Interviewer: The target is a cold shock domain-containing protein from Micrococcales: MPSGKVRFYNEDKGFGFIHGDDGQEVFLHASVLPQGAEVRQGTRLEYGVAEGKRGPQALSVRVIETPRAVKRDRKSADEMAVIVEDLVGLLDGLGERLKQGHFPERAQSRQVATMLRRVADDFDV

The starting design is a 65-residue minibinder: RKLTPEERREVDRLLEQAIREYRAINGPDDEEELPAIAFRFYRALRKILGDDEVVAQMNRFLRLV

This is the structural model for those sequences.
Amino acid sequence: MPSGKVRFYNEDKGFGFIHGDDGQEVFLHASVLPQGAEVRQGTRLEYGVAEGKRGPQALSVRVIETPRAVKRDRKSADEMAVIVEDLVGLLDGLGERLKQGHFPERAQSRQVATMLRRVADDFDV
Amino acid sequence: RKLTPEERREVDRLLEQAIREYRAINGPDDEEELPAIAFRFYRALRKILGDDEVVAQMNRFLRLV
Repeated sequence: MPSGKVRFYNEDKGFGFIHGDDGQEVFLHASVLPQGAEVRQGTRLEYGVAEGKRGPQALSVRVIETPRAVKRDRKSADEMAVIVEDLVGLLDGLGERLKQGHFPERAQSRQVATMLRRVADDFDV
Repeated sequence: RKLTPEERREVDRLLEQAIREYRAINGPDDEEELPAIAFRFYRALRKILGDDEVVAQMNRFLRLV
């Protein structure tokens, strides 16, 4: 069975990508993960590959090795500046729409709430 | 590592394009289309950035959508 490392995984969106040892990039959906599996950047997986609508995707995933968890590092000032700039732009647009009497739809409201919580967590490290 | 000004401009262009593609999805199909958009954005970033910077920009994109 192919194996590789998780290049990127986003828990909130429920997907990521695996960089296979053979060089193939493979889509990883949360639904194929073992129950309770802890997956993050650098986790080694063994998996089957099927062709899906979005290209190769992982099936029958088994976790081989997860990087050791260490205390979460504080993001650098440069990284936080980008996050803050993006937040300001988002809030500016949101504020303008609210002034016009337009509340965001449920999906956008959820997105804004999620982003604010993540930013709060990033500061509260 | 810091992006050069040229890298920053190209990253910002690709990011804006990915966000426009996401926003152009009409209706409830965004769960199915977001990973495809993300994969295209990822591959484009891989052409110009190293691994750590690609991951950072992917996380940035997913915060904005």

Where do they meet?

Designer: Binder helices 2 and 3 cover the target's aromatic strand residues F8, F15, F17 and F27, bordered by charged R7, K13, E25 and R54. Helix 3 also reaches the target's helical region around D86. All structures and outcomes here are computed predictions, not laboratory measurements.

Interviewer: Binder L34, A38 and L62 touch target F15, and R60 pairs with target D86. Does L34F+A38R+R60E+L62F hold on more tightly?

Designer: Seemingly not; its predicted grip loosens greatly, and no reliable pose emerges. Crowding around F15 and an acid facing D86 are plausible, inseparable causes.

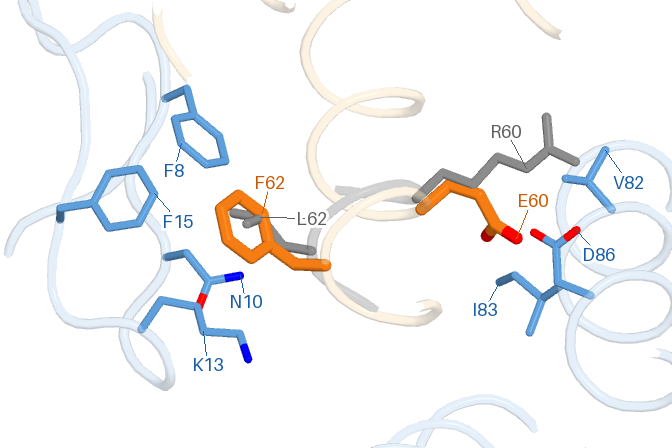
L62F and R60E overlaid on the earlier pose near target F15 and D86, with old side chains gray, new ones orange and target residues blue. These views use one predicted model apiece and draw its polar contacts as dashes; a bond that most other predictions lack is treated as absent in the text.

Interviewer: Binder P35 rests on target F15 and F27. Is P35T a gain, a loss or neutral?

Designer: Neutral, as predicted. Threonine keeps both contacts and hydrogen-bonds to target R54, so proline seems dispensable.

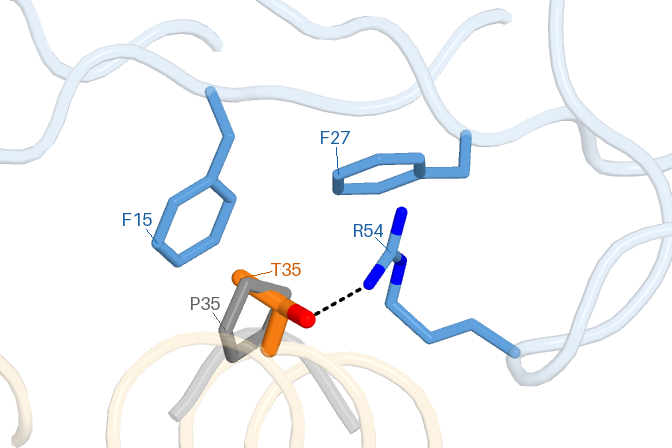
P35T beside target F15, F27 and R54.

Interviewer: Binder A56, in helix 3, has no steady contact. Would A56R make a poorer binder?

Designer: No, about as good in the prediction. Arginine reaches target E79, but without a salt bridge, perhaps explaining the indifference.

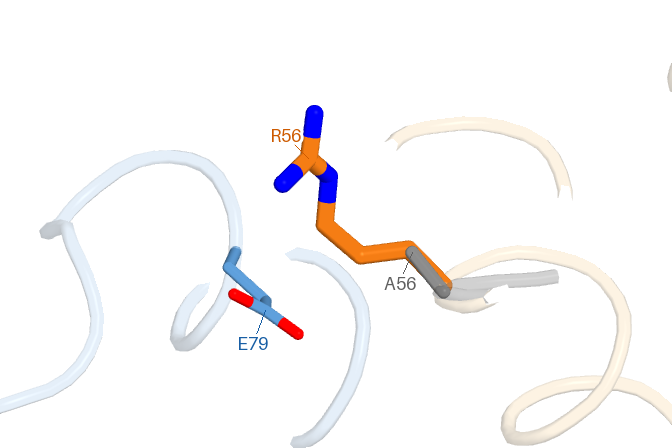
A56R beside target E79.

Interviewer: Binder E32 bonds to target R54, Y42 touches R7, F17 and E25, D51 pairs with R7, and N59 grazes F8 and N10. Does E32D+Y42R+D51G+N59Q leave affinity intact?

Designer: No, predicted affinity drops sharply, with no dependable pose. Losing a ring and an acid while adding positive charge near target R7 may be responsible.

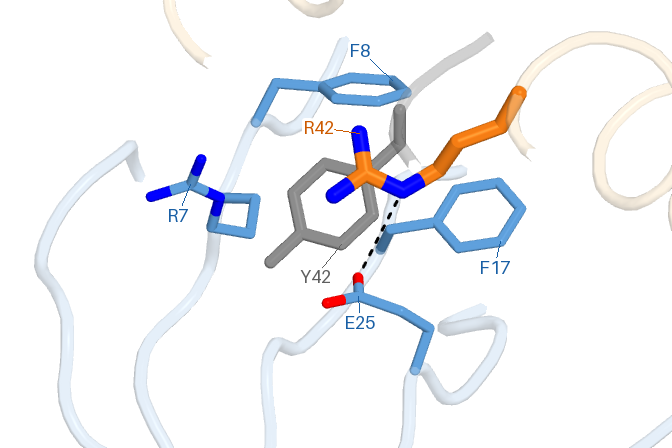
Y42R with target R7, F8, F17 and E25.

Interviewer: Binder E32 and A36 contact target R54, F39 touches F17 and E25, and R60 pairs with D86. Does E32K+A36I+F39I+R60A raise, lower or preserve binding?

Designer: It lowers predicted binding. K32 and A60 lose contact, I36 stays on target R54, and I39 trades E25 for F27. The missing ring or salt bridge could each matter.

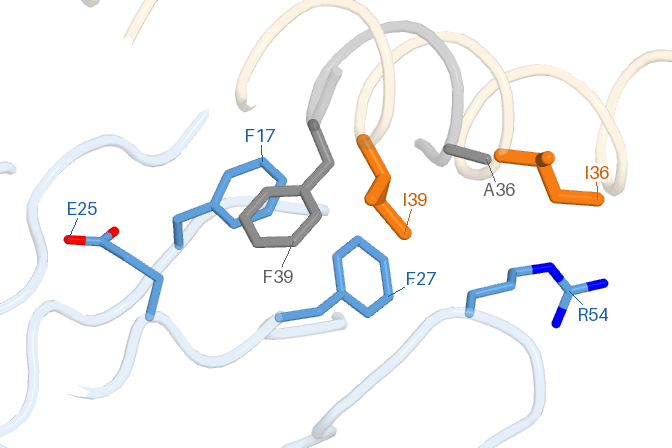
F39I and A36I with target F17, E25, F27 and R54.

Interviewer: Back to binder P35, over target F15 and F27. What is the consequence of P35G?

Designer: Essentially unaltered predicted binding. Glycine only brushes those rings, suggesting that this side chain contributes little.

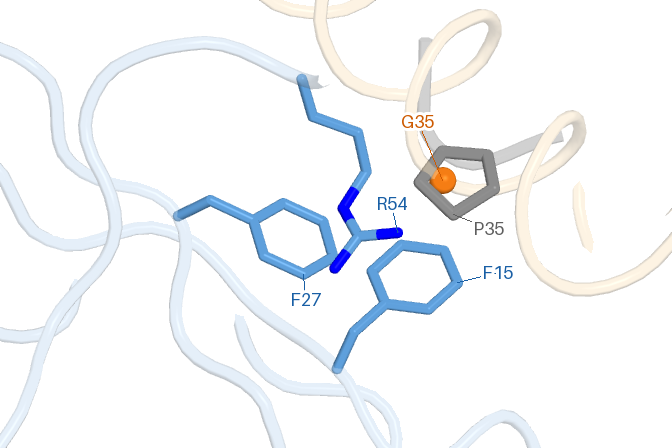
P35G beside target F15, F27 and R54.

Interviewer: Binder V54, in helix 3, makes no lasting contact. Does V54I tighten the hold?

Designer: Seemingly not; the modelled grip stays similar. Isoleucine doesn't engage the target either.

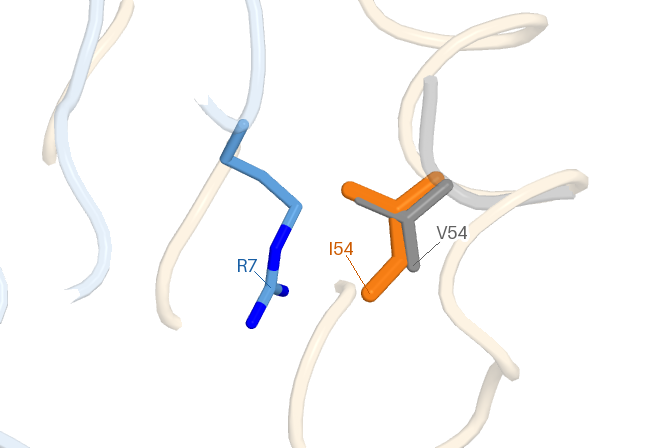
V54I near target R7.

Interviewer: Binder R46, in helix 2, pairs with target E25 and lies near R7. How would you label R46V?

Designer: A predicted gain, making it the running best. Valine packs against target R7, binder F39 adds target V26 and F27, and binder K2 meets target D78. Relieving repulsion between arginines probably outweighs the lost salt bridge.

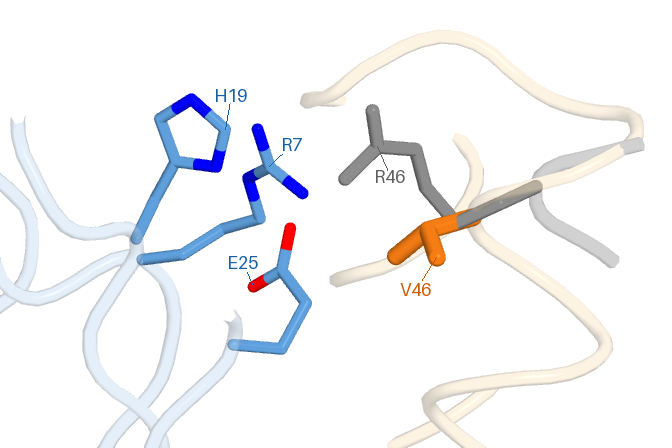
R46V with target R7, H19 and E25.

Interviewer: Binder V55 skims target R7, F8 and Q41. Suppose V55D joins R46V. Is the binder poorer?

Designer: Yes, predicted to be poorer. Aspartate touches target Q41 without pairing with R7, and binder R43 loses its bond to target R54. An unpaired charge beside F8 may be costly.

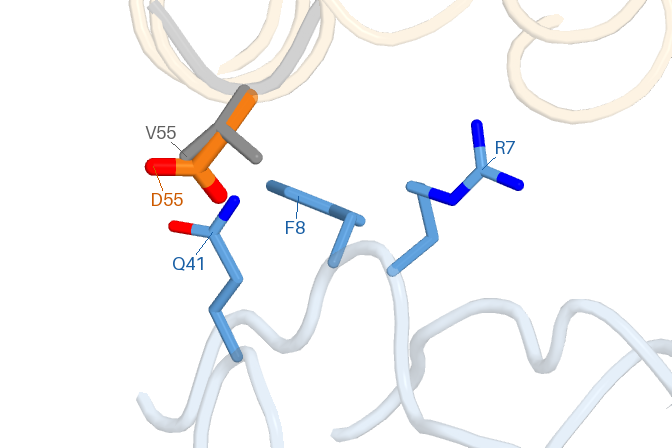
V55D with target R7, F8 and Q41.

Interviewer: Binder L34 touches target K13, F39 and L62 cover the aromatic patch, and D52 grazes Q41. Does affinity survive L34F+F39I+D52S+L62N?

Designer: No, computed affinity falls steeply. F34 adds target F15, but I39 loses E25, V26 and G55, and S52 touches nothing. N62 hydrogen-bonds to N10 while leaving K13 and F15. Thinner hydrophobic cover is a likely cause.

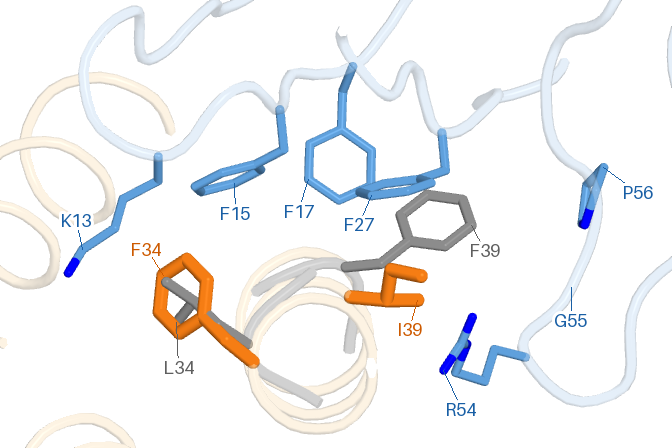
F39I and L34F with target K13, F15, F17, F27 and R54.

Interviewer: In the running best, binder A56 just brushes target E79. What does A56R do to binding here?

Designer: It preserves predicted binding. Arginine again lies against E79, apparently adding little, so only R46V carries forward.

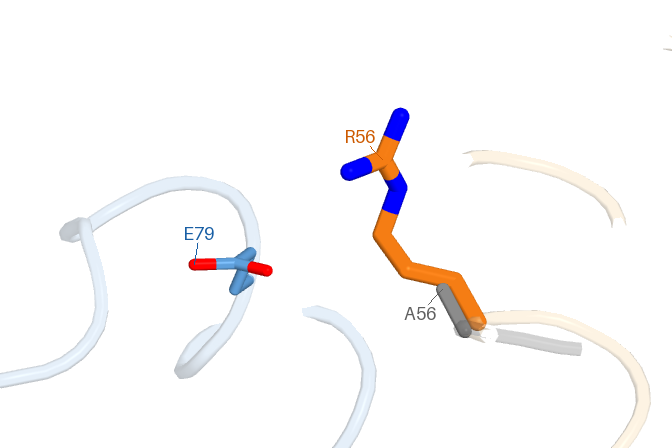
A56R next to target E79.

Interviewer: Binder A38 touches target F15 and V46 touches R7, while V55 and A56 make glancing contacts. How would you summarise A38G+V46R+V55I+A56M?

Designer: Greatly reduced predicted binding. I55 meets target Q41 and M56 meets E79, but G38 leaves F15 and R46 finds no steady partner. Undoing R46V probably hurts, and glycine may weaken helix 2.

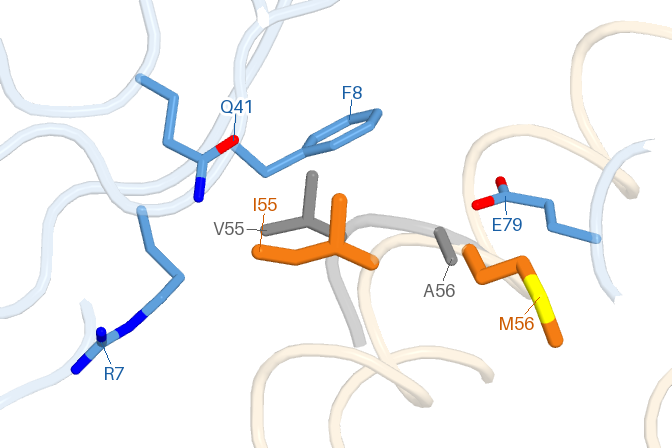
V55I and A56M with target R7, F8, Q41 and E79.

Interviewer: Binder R43 bonds to target R54's backbone, M58 covers F8 and F17, D52 grazes Q41, and terminal V65 grazes K13 and Q111. Does R43K+D52N+M58Q+V65W grip more tightly?

Designer: Seemingly not; the predicted grip is far looser. W65 reaches target K13, F15 and R118, but K43 loses the backbone bond, N52 is out of contact, and Q58 leaves F8. Polar glutamine may suit those rings poorly.

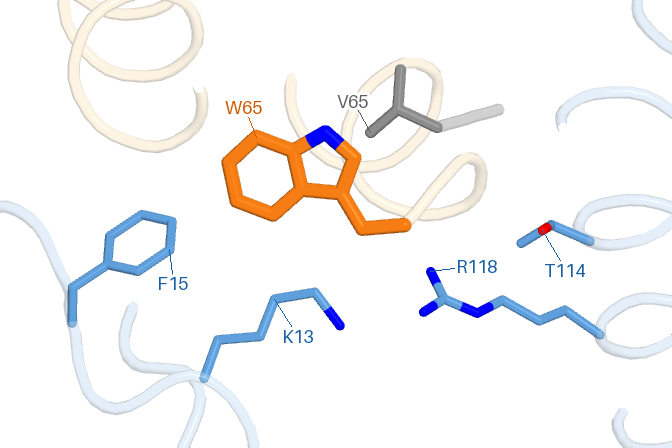
V65W with target K13, F15, T114 and R118, the old binder overlaid on the new pose.

Interviewer: Binder K2 touches target D78, V46 touches R7, N59 skims F8, and R60 pairs with D86. Gain, loss or neutral for K2I+V46Q+N59I+R60A?

Designer: A large predicted loss. Q46 hydrogen-bonds to target E25, the other replacements lose contact, and binder F39 covers less. Position 46 may need nonpolar packing as well as neutrality, though the lost salt bridge confounds that.

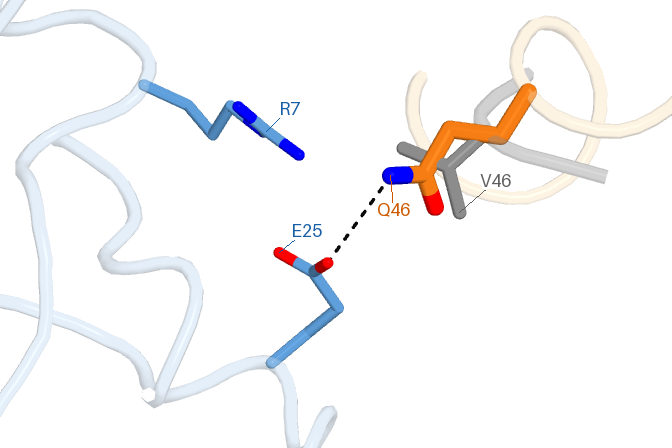
V46Q with target R7 and E25.

Interviewer: Binder A38 and M58 sit on the target's rings, while R60 and L64 contact its D86. Would A38P+M58L+R60S+L64D be poorer?

Designer: Yes, much poorer in the prediction, with no trustworthy pose. Proline could disrupt helix 2, and aspartate could repel D86, but neither is isolated.

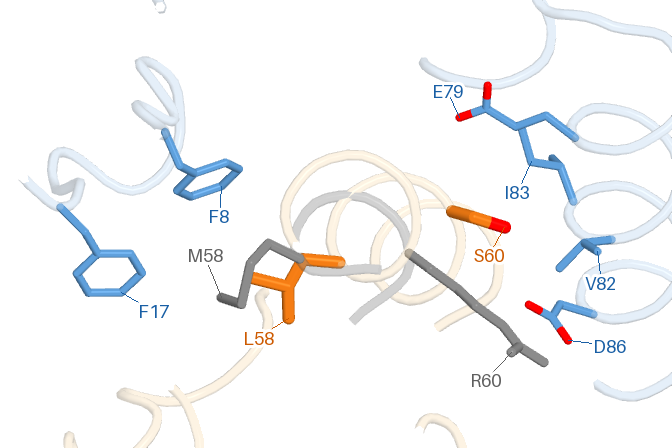
M58L and R60S overlaid on the earlier pose near target F8, F17 and D86.

Interviewer: Binder V11, in helix 1, and V54 lack steady contacts; P35 touches target F15, F27 and R54, and A56 grazes E79. Is affinity intact with V11A+P35G+V54I+A56R?

Designer: Predicted affinity actually increases, giving a new running best. I54 packs on target R7 and R56 on E79, while G35 makes only light contact and A11 none. Three replacements were neutral singly and V11A never appears alone, so none earns individual credit.

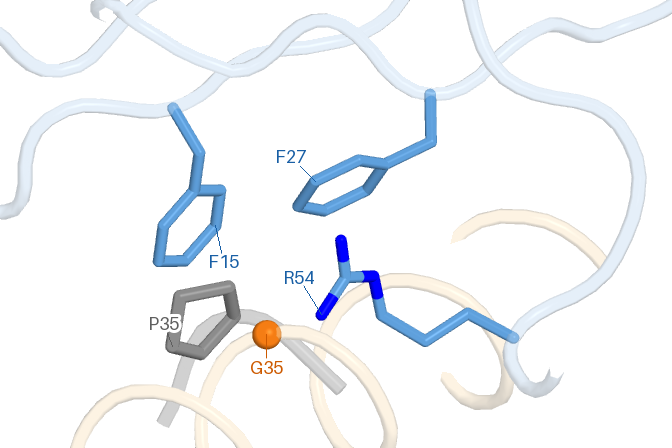
P35G with target F15, F27 and R54.

Interviewer: Binder E32 grazes target R54, L34 touches K13 and F15, R56 touches E79, and R63 contacts I83, Q111 and M115. Does E32W+L34Y+R56Y+R63I raise, lower or preserve binding?

Designer: It lowers predicted binding. W32 reaches target K53 and R54, Y34 keeps leucine's partners, Y56 moves to I83 and M115, and I63 adds L90 and V112. Binder L62 leaves target F15, which may offset that packing, but the contacts give no clear explanation.

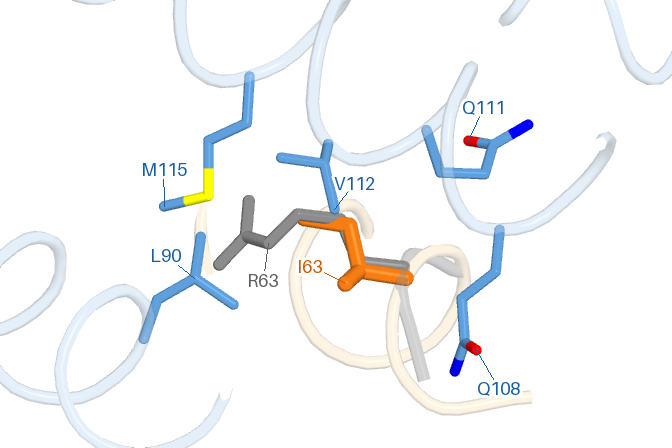
R63I with target L90, Q108, Q111, V112 and M115, the old binder overlaid on the new pose.

Interviewer: Which design is best overall?

Designer: V11A+P35G+R46V+V54I+A56R, predicted to bind far better than the start, with a confidently modelled interface: RKLTPEERREADRLLEQAIREYRAINGPDDEEELGAIAFRFYRALVKILGDDEIVRQMNRFLRLV

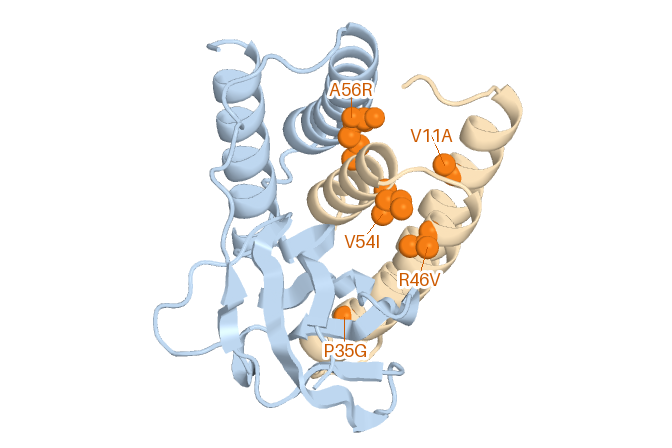
The final complex, target pale blue and binder pale orange, with changed side chains as orange spheres.

Interviewer: What does this target want from a binder?

Designer: The predictions favor hydrophobic cover for the target's aromatic patch: rings at binder 39 and 42, a small residue at 38, and flexible nonpolar chains at 34, 58 and 62. Around target R7, they favor valine at binder 46 and an acid at 51. Binder R43 bonds to target R54's backbone, while R60, R63 and L64 hold the target's helical region, with R60 pairing with D86. Binder positions 35, 54 and 56 tolerate the single replacements tried.

The clearest things to avoid are arginine at 46 and aspartate at 55. Polar replacements over the rings, proline or glycine at 38, and losing R60 also look unfavorable, though that evidence comes only from combined mutants.